A glutamate in a helix near the C-terminal end of bacterial aspartate 1-decarboxylase offered a nanobody both its charged side chain and its backbone. That enzyme, which makes beta-alanine, was the target. All structures and outcomes here were computed, so they are forecasts of binding and not measurements.

Target sequence: MQITVMKGKIHRATVTDADLNYEGSLTVDMDLVDAAGMRVYEKVSVVNVNNGARFETYIIEGKRGSGEICLNGAAARLGMKGDKIIIITYAQVEEQELASDYTPKVVHVDEKNRKR

Starting nanobody: QVQLQESGGGLVQAGGSLRLSCAASGRTLSNYLMGWFRQAPGKEREFVATISSSGGSTYYTDSVKGRFTISRDNAKNTVYLQMNSLKPDDTAVYYCAAQILDLLYATRGSYYDYWGQGTQVTVSS

Predicted starting complex, target first:
């Protein structure tokens, strides 16, 4: 049976900028992208902890080590600098292929968006 | 991106042993389930073994159980395949591969995101 599982998560990252006039996307520091097992152009679900907004977009490359998290295009209407967001990826898998010790790739960050 | 490079292949007589290594550069392997595959001439690439990203779980194809051992050293960013009691049927190019989803029992190559270039293992009778 195919099921959808959480693949990766960047938990409570701080939005560093919002750019309404850029093409729709989410800029994410590549250190965080790598740590969460994500890729440039991968679809992400985003939850804004401050205002409750939920939306989907895709990752574009942010400067490695910068802590950059930028809401681009229409996403800029769904949050602002300083908001905490959760960035989530999902995968469809065959349930019998999961090991008993399956663990999604969860990244926790500090106030500067550095992984802990 | 993860770049994977296998080493340790060569010519060995039946009953012998080899240890394959797979070193990664670019990123750490600690997030990845690692697998070994092999491809004999004229055959499709086949699954050999997997090890979970934590190293806590392993899975083997039936023909190698008890003879091959997959292991990993995340501090050295390396995965190993210890091959004992080698048989001529083990002759193949061996590939290491990395899978982000950590699907231990997924045996199809399409589940794997990154692949090495392969190392030749030849077992003479």
């Amino acid at each position: 049976m195919q099921i959808t599982v959480m693949k990766g998560k960047i938990h409570r990252a701080t939005v560093t900028d919002a750019d309404l006039n850029y093409e729709g996307s989410l800029t994410v520091d590549m250190d965080l992208v790598d740590a969460a097992g994500m890729r440039v152009y991968e679809k992400v679900s985003v939850v804004n902890v401050n205002n409750g907004a939920r939306f989907e977009t895709y990752i574009i490359e942010g400067k490695r080590g910068s802590g950059e998290i930028c809401l681009n295009g229409a996403a800029a209407r769904l949050g602002m600098k300083g908001d905490k967001i959760i960035i989530i990826t999902y995968a469809q898998v065959e349930e019998q292929e999961l090991a008993s010790d399956y663990t999604p790739k969860v990244v926790h960050v500090d106030e500067k968006n550095r992984k802990r | 991106q993860v770049q994977l490079q296998e080493s340790g292949g060569g010519l060995v007589q039946a009953g012998g042993s080899l240890r394959l290594s797979c070193a990664a550069s670019g990123r750490t392997l600690s997030n990845y389930l690692m697998g070994w595959f092999r491809q004999a001439p004229g055959k499709e690439r086949e699954f050999v073994a997997t090890i979970s990203s934590s190293g806590g779980s392993t899975y083997y194809t039936d023909s190698v159980k008890g003879r091959f051992t997959i292991s990993r050293d995340n501090a050295k960013n390396t995965v190993y395949l210890q091959m004992n009691s080698l048989k001529p049927d083990d002759t193949a190019v061996y590939y290491c591969a990395a899978q982000i989803l950590d699907l231990l029992y997924a045996t199809r190559g399409s589940y794997y995101d990154y692949w090495g270039q392969g190392t030749q293992v030849t077992v003479s009778s």

Residues were numbered sequentially along each chain, without an antibody scheme. The binder's CDR3 loop lay against that glutamate, the target's Glu97, while CDR2 met the target's Asp101 and CDR1 reached its Asp34. Each candidate was built from, and compared with, the best design so far, called the working design.

The first candidate swapped asparagine 31 to isoleucine in CDR1 and was a better predicted binder. Asn31 had hydrogen-bonded to the backbone of the target's Asp34 and Ala35. Ile31 gave that up and kept only the bond from its own backbone to the target's Lys105. The contacts did not explain the gain, but Ile31 entered the working design.

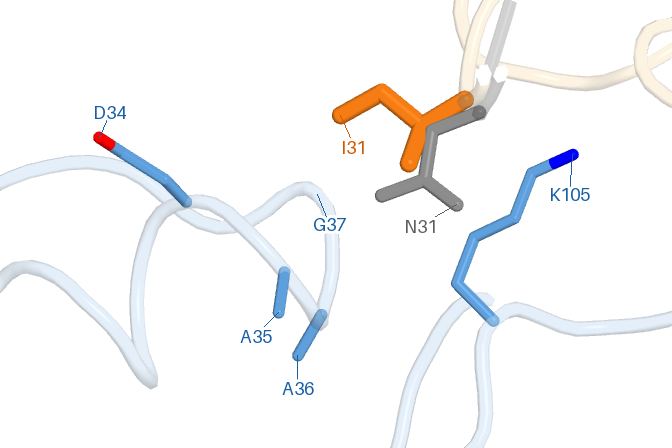
Asparagine 31 to isoleucine, with the old side chain gray, the new one orange, and target residues including Asp34, Ala35 and Lys105 blue. Dashes in these pictures mark polar contacts in a single prediction; the description keeps to bonds found in a majority of the models.

Swapping arginine 27 to glutamine, also in CDR1, left predicted affinity about level. Arg27 had formed a salt bridge with the target's Asp34, whereas Gln27 rested against that residue and hydrogen-bonded to its backbone. The charge pair seemed dispensable, and the working design kept its arginine.

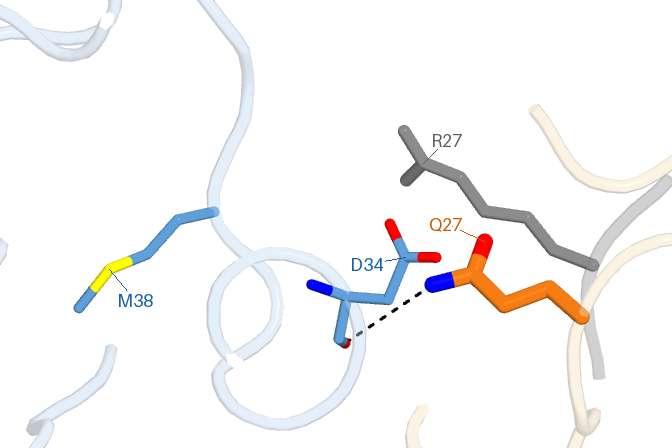
Arginine 27 to glutamine, beside the target's Asp34 and Met38.

Serine 57 to threonine in CDR2, with tyrosine 105 to valine in CDR3, was strongly disfavored by the calculation. Ser57 had hydrogen-bonded to the target's Asp101, and Tyr105 had lain against its Glu97 and Leu98, bonding backbone to backbone with the glutamate. The candidate had no reliable placement on the target, and neither swap could be singled out.

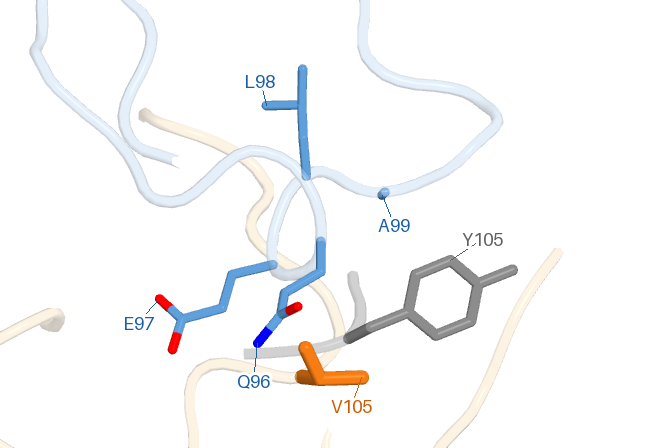
Tyrosine 105 to valine, near the target's Glu97 and Leu98.

Tyrosine 105 to phenylalanine, alone, performed about equally in silico. Phe105 kept the backbone bond and packing with the target's Glu97 but lost touch with Leu98, while new bonds appeared elsewhere, including binder Ser57 to target Ser100. The hydroxyl appeared to matter little, and the swap was not adopted.

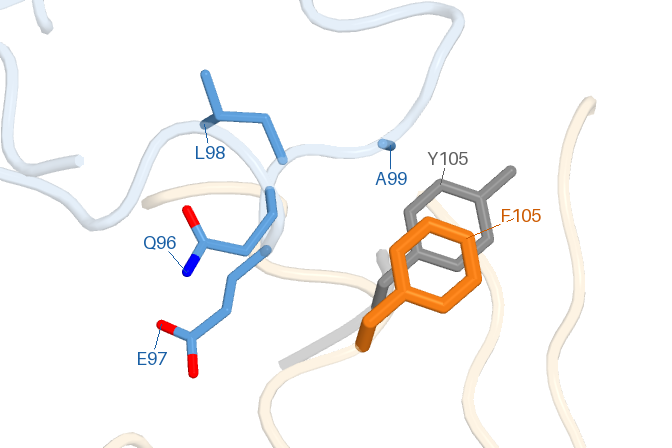
Tyrosine 105 to phenylalanine, along the target's Gln96 to Ala99.

Predicted affinity fell steeply with leucine 101 to lysine and tyrosine 105 to arginine, both in CDR3. Leu101 had nestled against the target's Lys7 and Ala91, and Tyr105 against Glu97 and Leu98. No trustworthy complex emerged. A positive charge beside the target's Lys7 could have been costly, as could losing the aromatic ring.

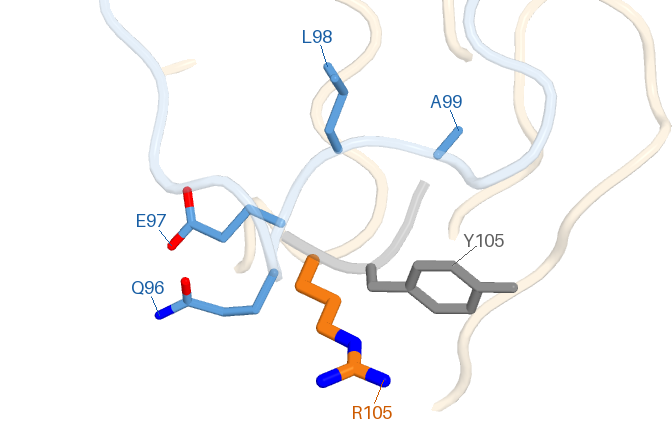
Tyrosine 105 to arginine, near the target's Glu97 and Leu98.

Arginine 27 to glutamine, now joined by tyrosine 111 to lysine in CDR3, outperformed the working design in silico. Gln27 only grazed the target's Asp34. Where Tyr111 had touched and hydrogen-bonded to the target's Glu97, Lys111 formed a salt bridge. Because the glutamine alone had been neutral, the lysine probably supplied the gain. Both swaps were carried forward.

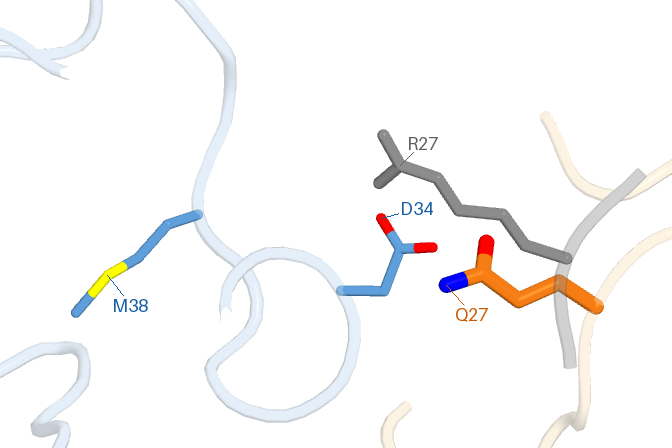
Arginine 27 to glutamine, with the target's Asp34 and Met38.

Leucine 103 to histidine plus tyrosine 105 to phenylalanine, both in CDR3, gave a far poorer predicted binder. Leu103 had packed against the target's Val93, Glu97 and Leu98, and the candidate could not be placed with confidence. Since Phe105 had been tolerated earlier, suspicion fell on the polar histidine in a largely greasy patch.

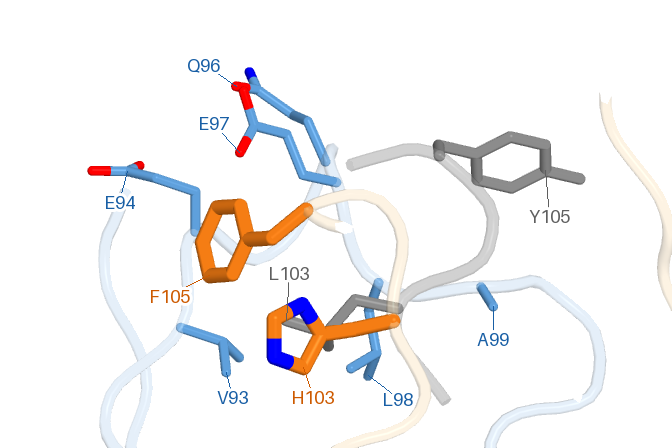
Leucine 103 to histidine and tyrosine 105 to phenylalanine, near the target's Val93, Glu97 and Leu98.

The calculation heavily disfavored isoleucine 31 to threonine combined with serine 57 to arginine. Thr31 kept the backbone bond to the target's Lys105 and added packing there. Arg57, however, lost the serine's bond to the target's Asp101 and merely brushed Ala99. The binder's Ser53 and Asp102 also let go of the target's Lys105, suggesting a wider disturbance that either swap might have caused.

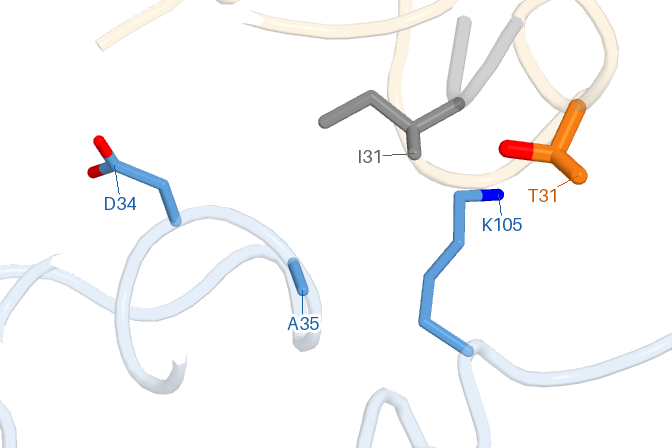
Isoleucine 31 to threonine, beside the target's Asp34, Ala35 and Lys105.

With serine 53 to arginine in CDR2 and isoleucine 100 to leucine in CDR3, predicted affinity dropped sharply. Ser53 had hydrogen-bonded to the target's Lys105. Arg53 bonded to Thr103 instead and brought its positive charge close to that lysine, a plausible source of repulsion. Leu100 gained a backbone bond to the same lysine but lost the isoleucine's packing against it and the target's Gly37, so both swaps were suspect.

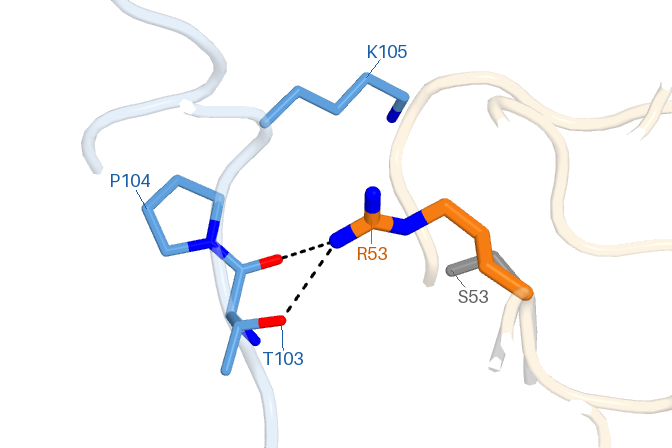
Serine 53 to arginine, next to the target's Thr103, Pro104 and Lys105.

Tyrosine 105 to phenylalanine with lysine 111 to phenylalanine underperformed badly in silico. Phe105 preserved the tyrosine's contacts and also reached the target's Ala99, while Phe111 traded the salt bridge to Glu97 for simple packing. Position 111 was the likelier cause, since tyrosine and lysine could each offer the carboxylate a polar partner and phenylalanine could not.

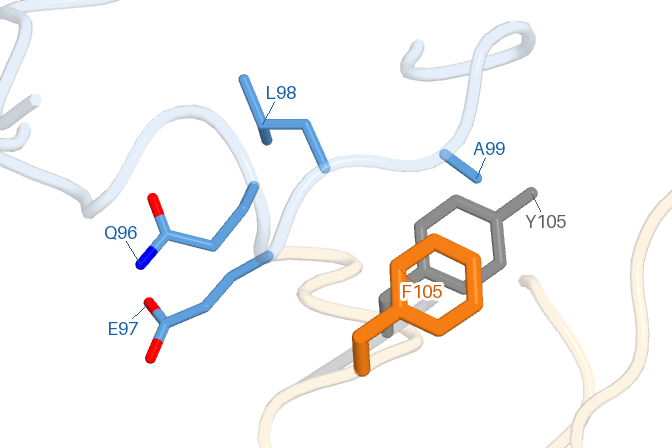
Tyrosine 105 to phenylalanine, with the target's Glu97, Leu98 and Ala99.

A much poorer predicted binder came from glutamine 27 to lysine together with aspartate 102 to methionine in CDR3. Gln27 had hardly engaged the target, but Asp102 had leaned on its Tyr102 and formed a salt bridge with its Lys105. No dependable pose was found. As position 27 had already accommodated a positive arginine, losing the aspartate seemed the more probable cause.

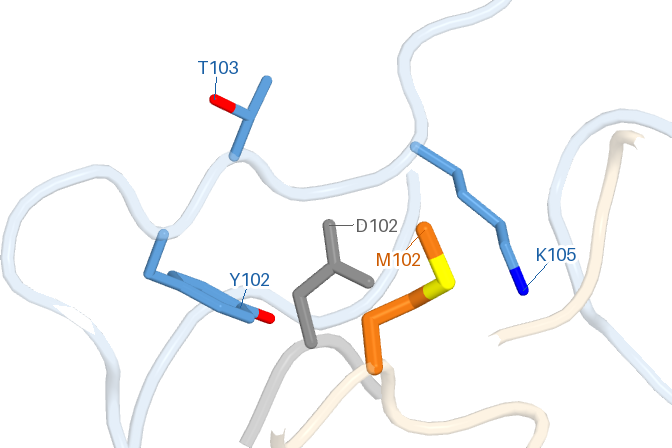
Aspartate 102 to methionine, near the target's Tyr102, Thr103 and Lys105.

Tyrosine 105 to lysine and alanine 106 to serine, neighbors in CDR3, sent predicted affinity far down. Both original residues had packed against the target's Glu97, and the candidate had no convincing placement. A nearby acid evidently did not guarantee that lysine would suit, although the serine may have contributed.

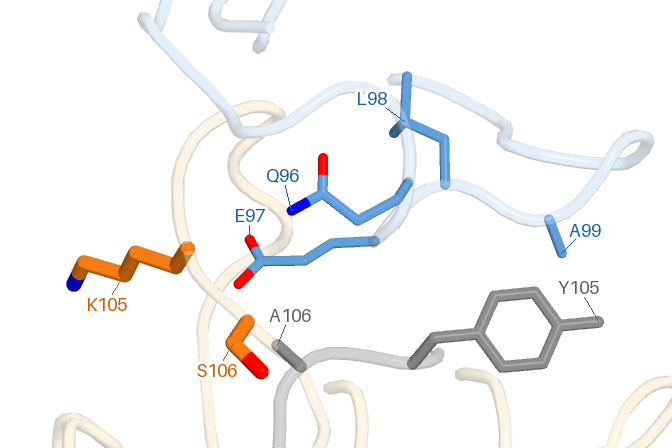
Tyrosine 105 to lysine and alanine 106 to serine, laid onto the earlier design's pose beside the target's Gln96 to Ala99.

Glutamine 27 to histidine, paired with tyrosine 114 to tryptophan in CDR3, was favored by the calculation. His27 settled against the target's Asp34, which the glutamine had only skimmed. Trp114 lightly touched the target's Arg39, where the tyrosine had made no lasting contact. The binder's Gly56, Ser57 and Asp102 gained hydrogen bonds to the target's Asp101, Ser100 and Thr103 respectively, although Lys111 lost its salt bridge. The credit could not be divided, and both swaps joined the working design.

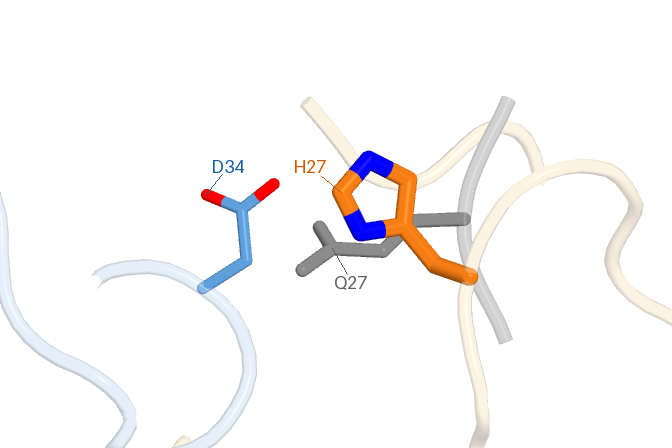
Glutamine 27 to histidine, beside the target's Asp34.

Histidine 27 to tyrosine with leucine 104 to valine in CDR3 lowered predicted affinity. Tyr27 did not hold the histidine's contact with the target's Asp34, while Val104 kept the leucine's backbone bond to Glu97 and packing on Ala99. The binder's Lys111 regained its salt bridge, but its Asp102 lost the bond to the target's Thr103. Either swap could have been responsible.

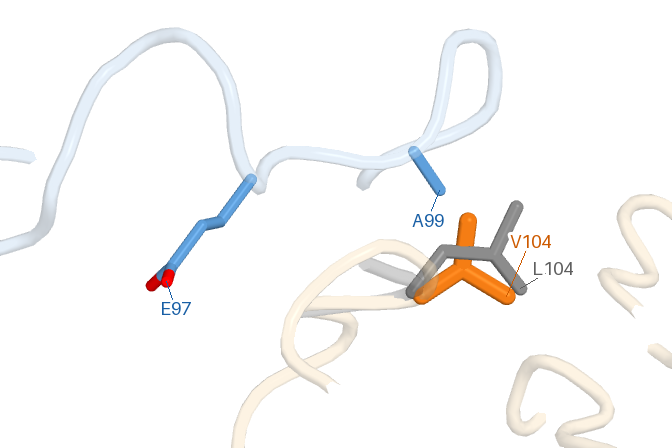
Leucine 104 to valine, with the target's Glu97 and Ala99.

Aspartate 102 to asparagine plus alanine 106 to isoleucine made a far poorer predicted binder. Asp102 had engaged the target's Ala99, Tyr102, Thr103 and Lys105, and Ala106 had sat against Glu97. The complex could not be modelled confidently. Asparagine removed the charge that paired with the lysine, and isoleucine may have crowded the glutamate.

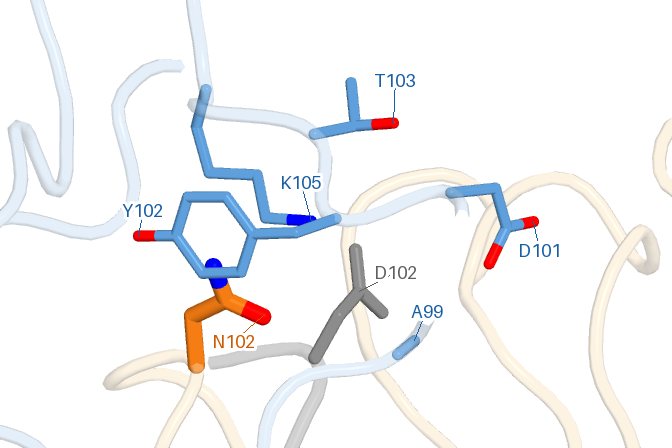
Aspartate 102 to asparagine, laid onto the earlier design's pose near the target's Ala99, Tyr102, Thr103 and Lys105.

On its own, leucine 101 to tyrosine was strongly disfavored by the calculation. Tyr101 still touched the target's Lys7 and Ala91 but lost the leucine's contact with Tyr102. Bonds from the binder's Ser57 and Asp102 to the target's Ser100 and Thr103 also vanished. The larger, rigid ring probably fitted poorly and displaced its surroundings.

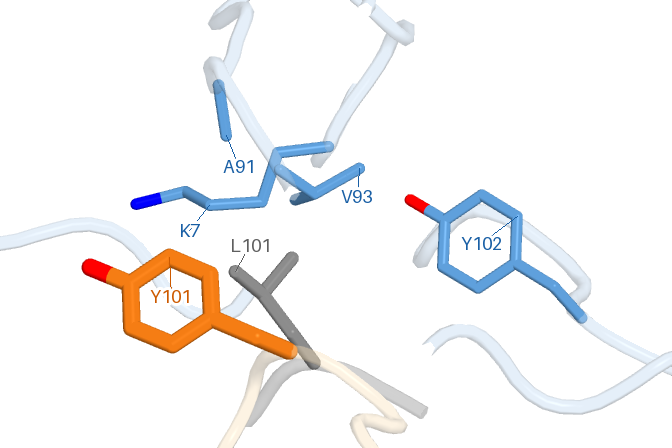
Leucine 101 to tyrosine, among the target's Lys7, Ala91, Val93 and Tyr102.

Glycine 56 to tyrosine in CDR2, with leucine 104 to threonine, underperformed by a wide margin in silico. Gly56 had bonded through its backbone to the target's Asp101, and Leu104 had packed against Ala99. No credible pose remained, perhaps because of added bulk in CDR2, lost nonpolar packing in CDR3, or both.

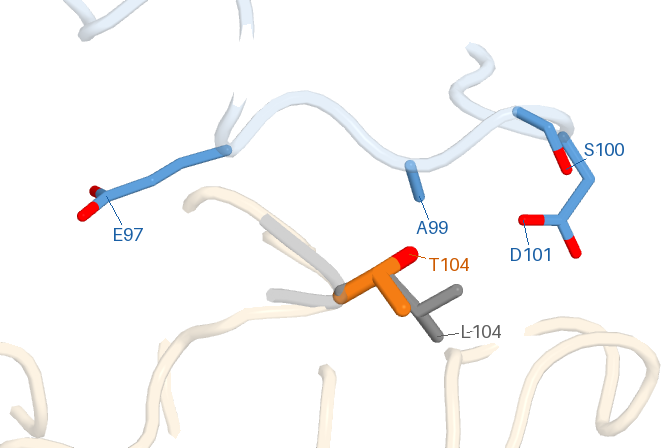
Leucine 104 to threonine, near the target's Glu97, Ala99, Ser100 and Asp101.

Predicted affinity fell when glycine 56 to threonine was tried alone. Thr56 made its own hydrogen bond to the target's Asp101, but the binder's Ser52 and Ser54 lost theirs, and Ser57 released the target's Ser100. New CDR3 contacts, including the Lys111 salt bridge, did not compensate. Glycine probably allowed a loop shape that gathered the serines around the aspartate.

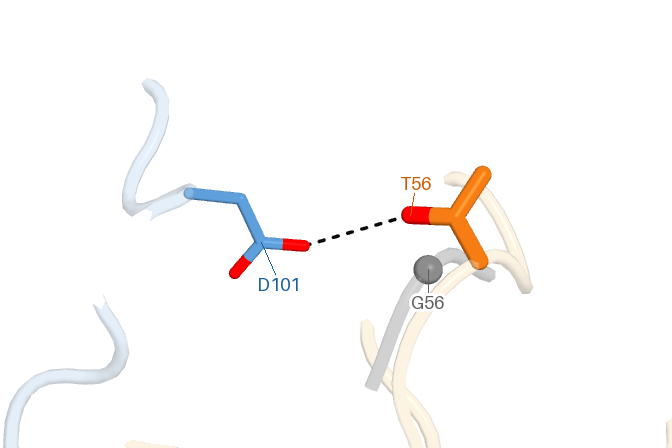
Glycine 56 to threonine, beside the target's Asp101.

The best design overall therefore carried His27, Ile31, Lys111 and Trp114. It was a far better predicted binder than the starting nanobody, with a confidently modelled interface.

Final nanobody: QVQLQESGGGLVQAGGSLRLSCAASGHTLSIYLMGWFRQAPGKEREFVATISSSGGSTYYTDSVKGRFTISRDNAKNTVYLQMNSLKPDDTAVYYCAAQILDLLYATRGSKYDWWGQGTQVTVSS

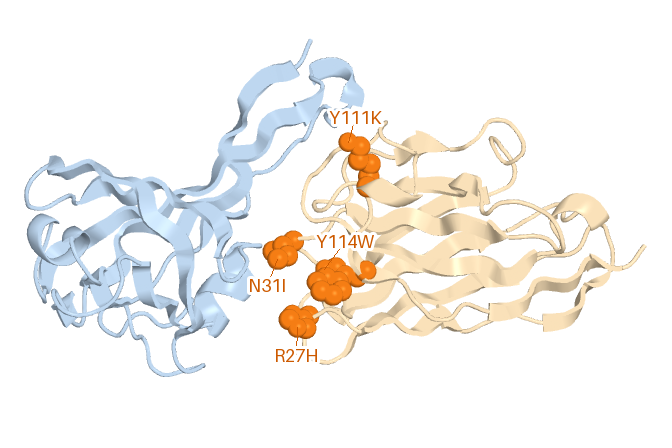
The whole final complex, with the target pale blue, the binder pale orange, and side chains that differ from the start as orange spheres.

The predictions favored a binder whose CDR3 followed the target's segment from Glu97 to Lys105. That meant leucine at binder position 101 against the target's Lys7, Ala91 and Tyr102, an acid at 102 facing the target's Lys105, and nonpolar side chains at 100, 103 and 104. An aromatic ring at 105 and a small residue at 106 suited the surface of the target's Glu97, as apparently did a polar tip at 111, though its salt bridge was absent from the final model. In CDR2, the calculation favored Gly56 and small hydroxyl side chains around the target's Asp101. Gains came at the margins, with Ile31 alone and with His27 and Trp114 together.

The clearest things to avoid were tyrosine at binder position 101 and threonine at 56. Paired swaps also warned, less certainly, against arginine at 53 or 57, removing the charge at 102, polar residues at 103 or 104, losing the ring at 105, and phenylalanine at 111.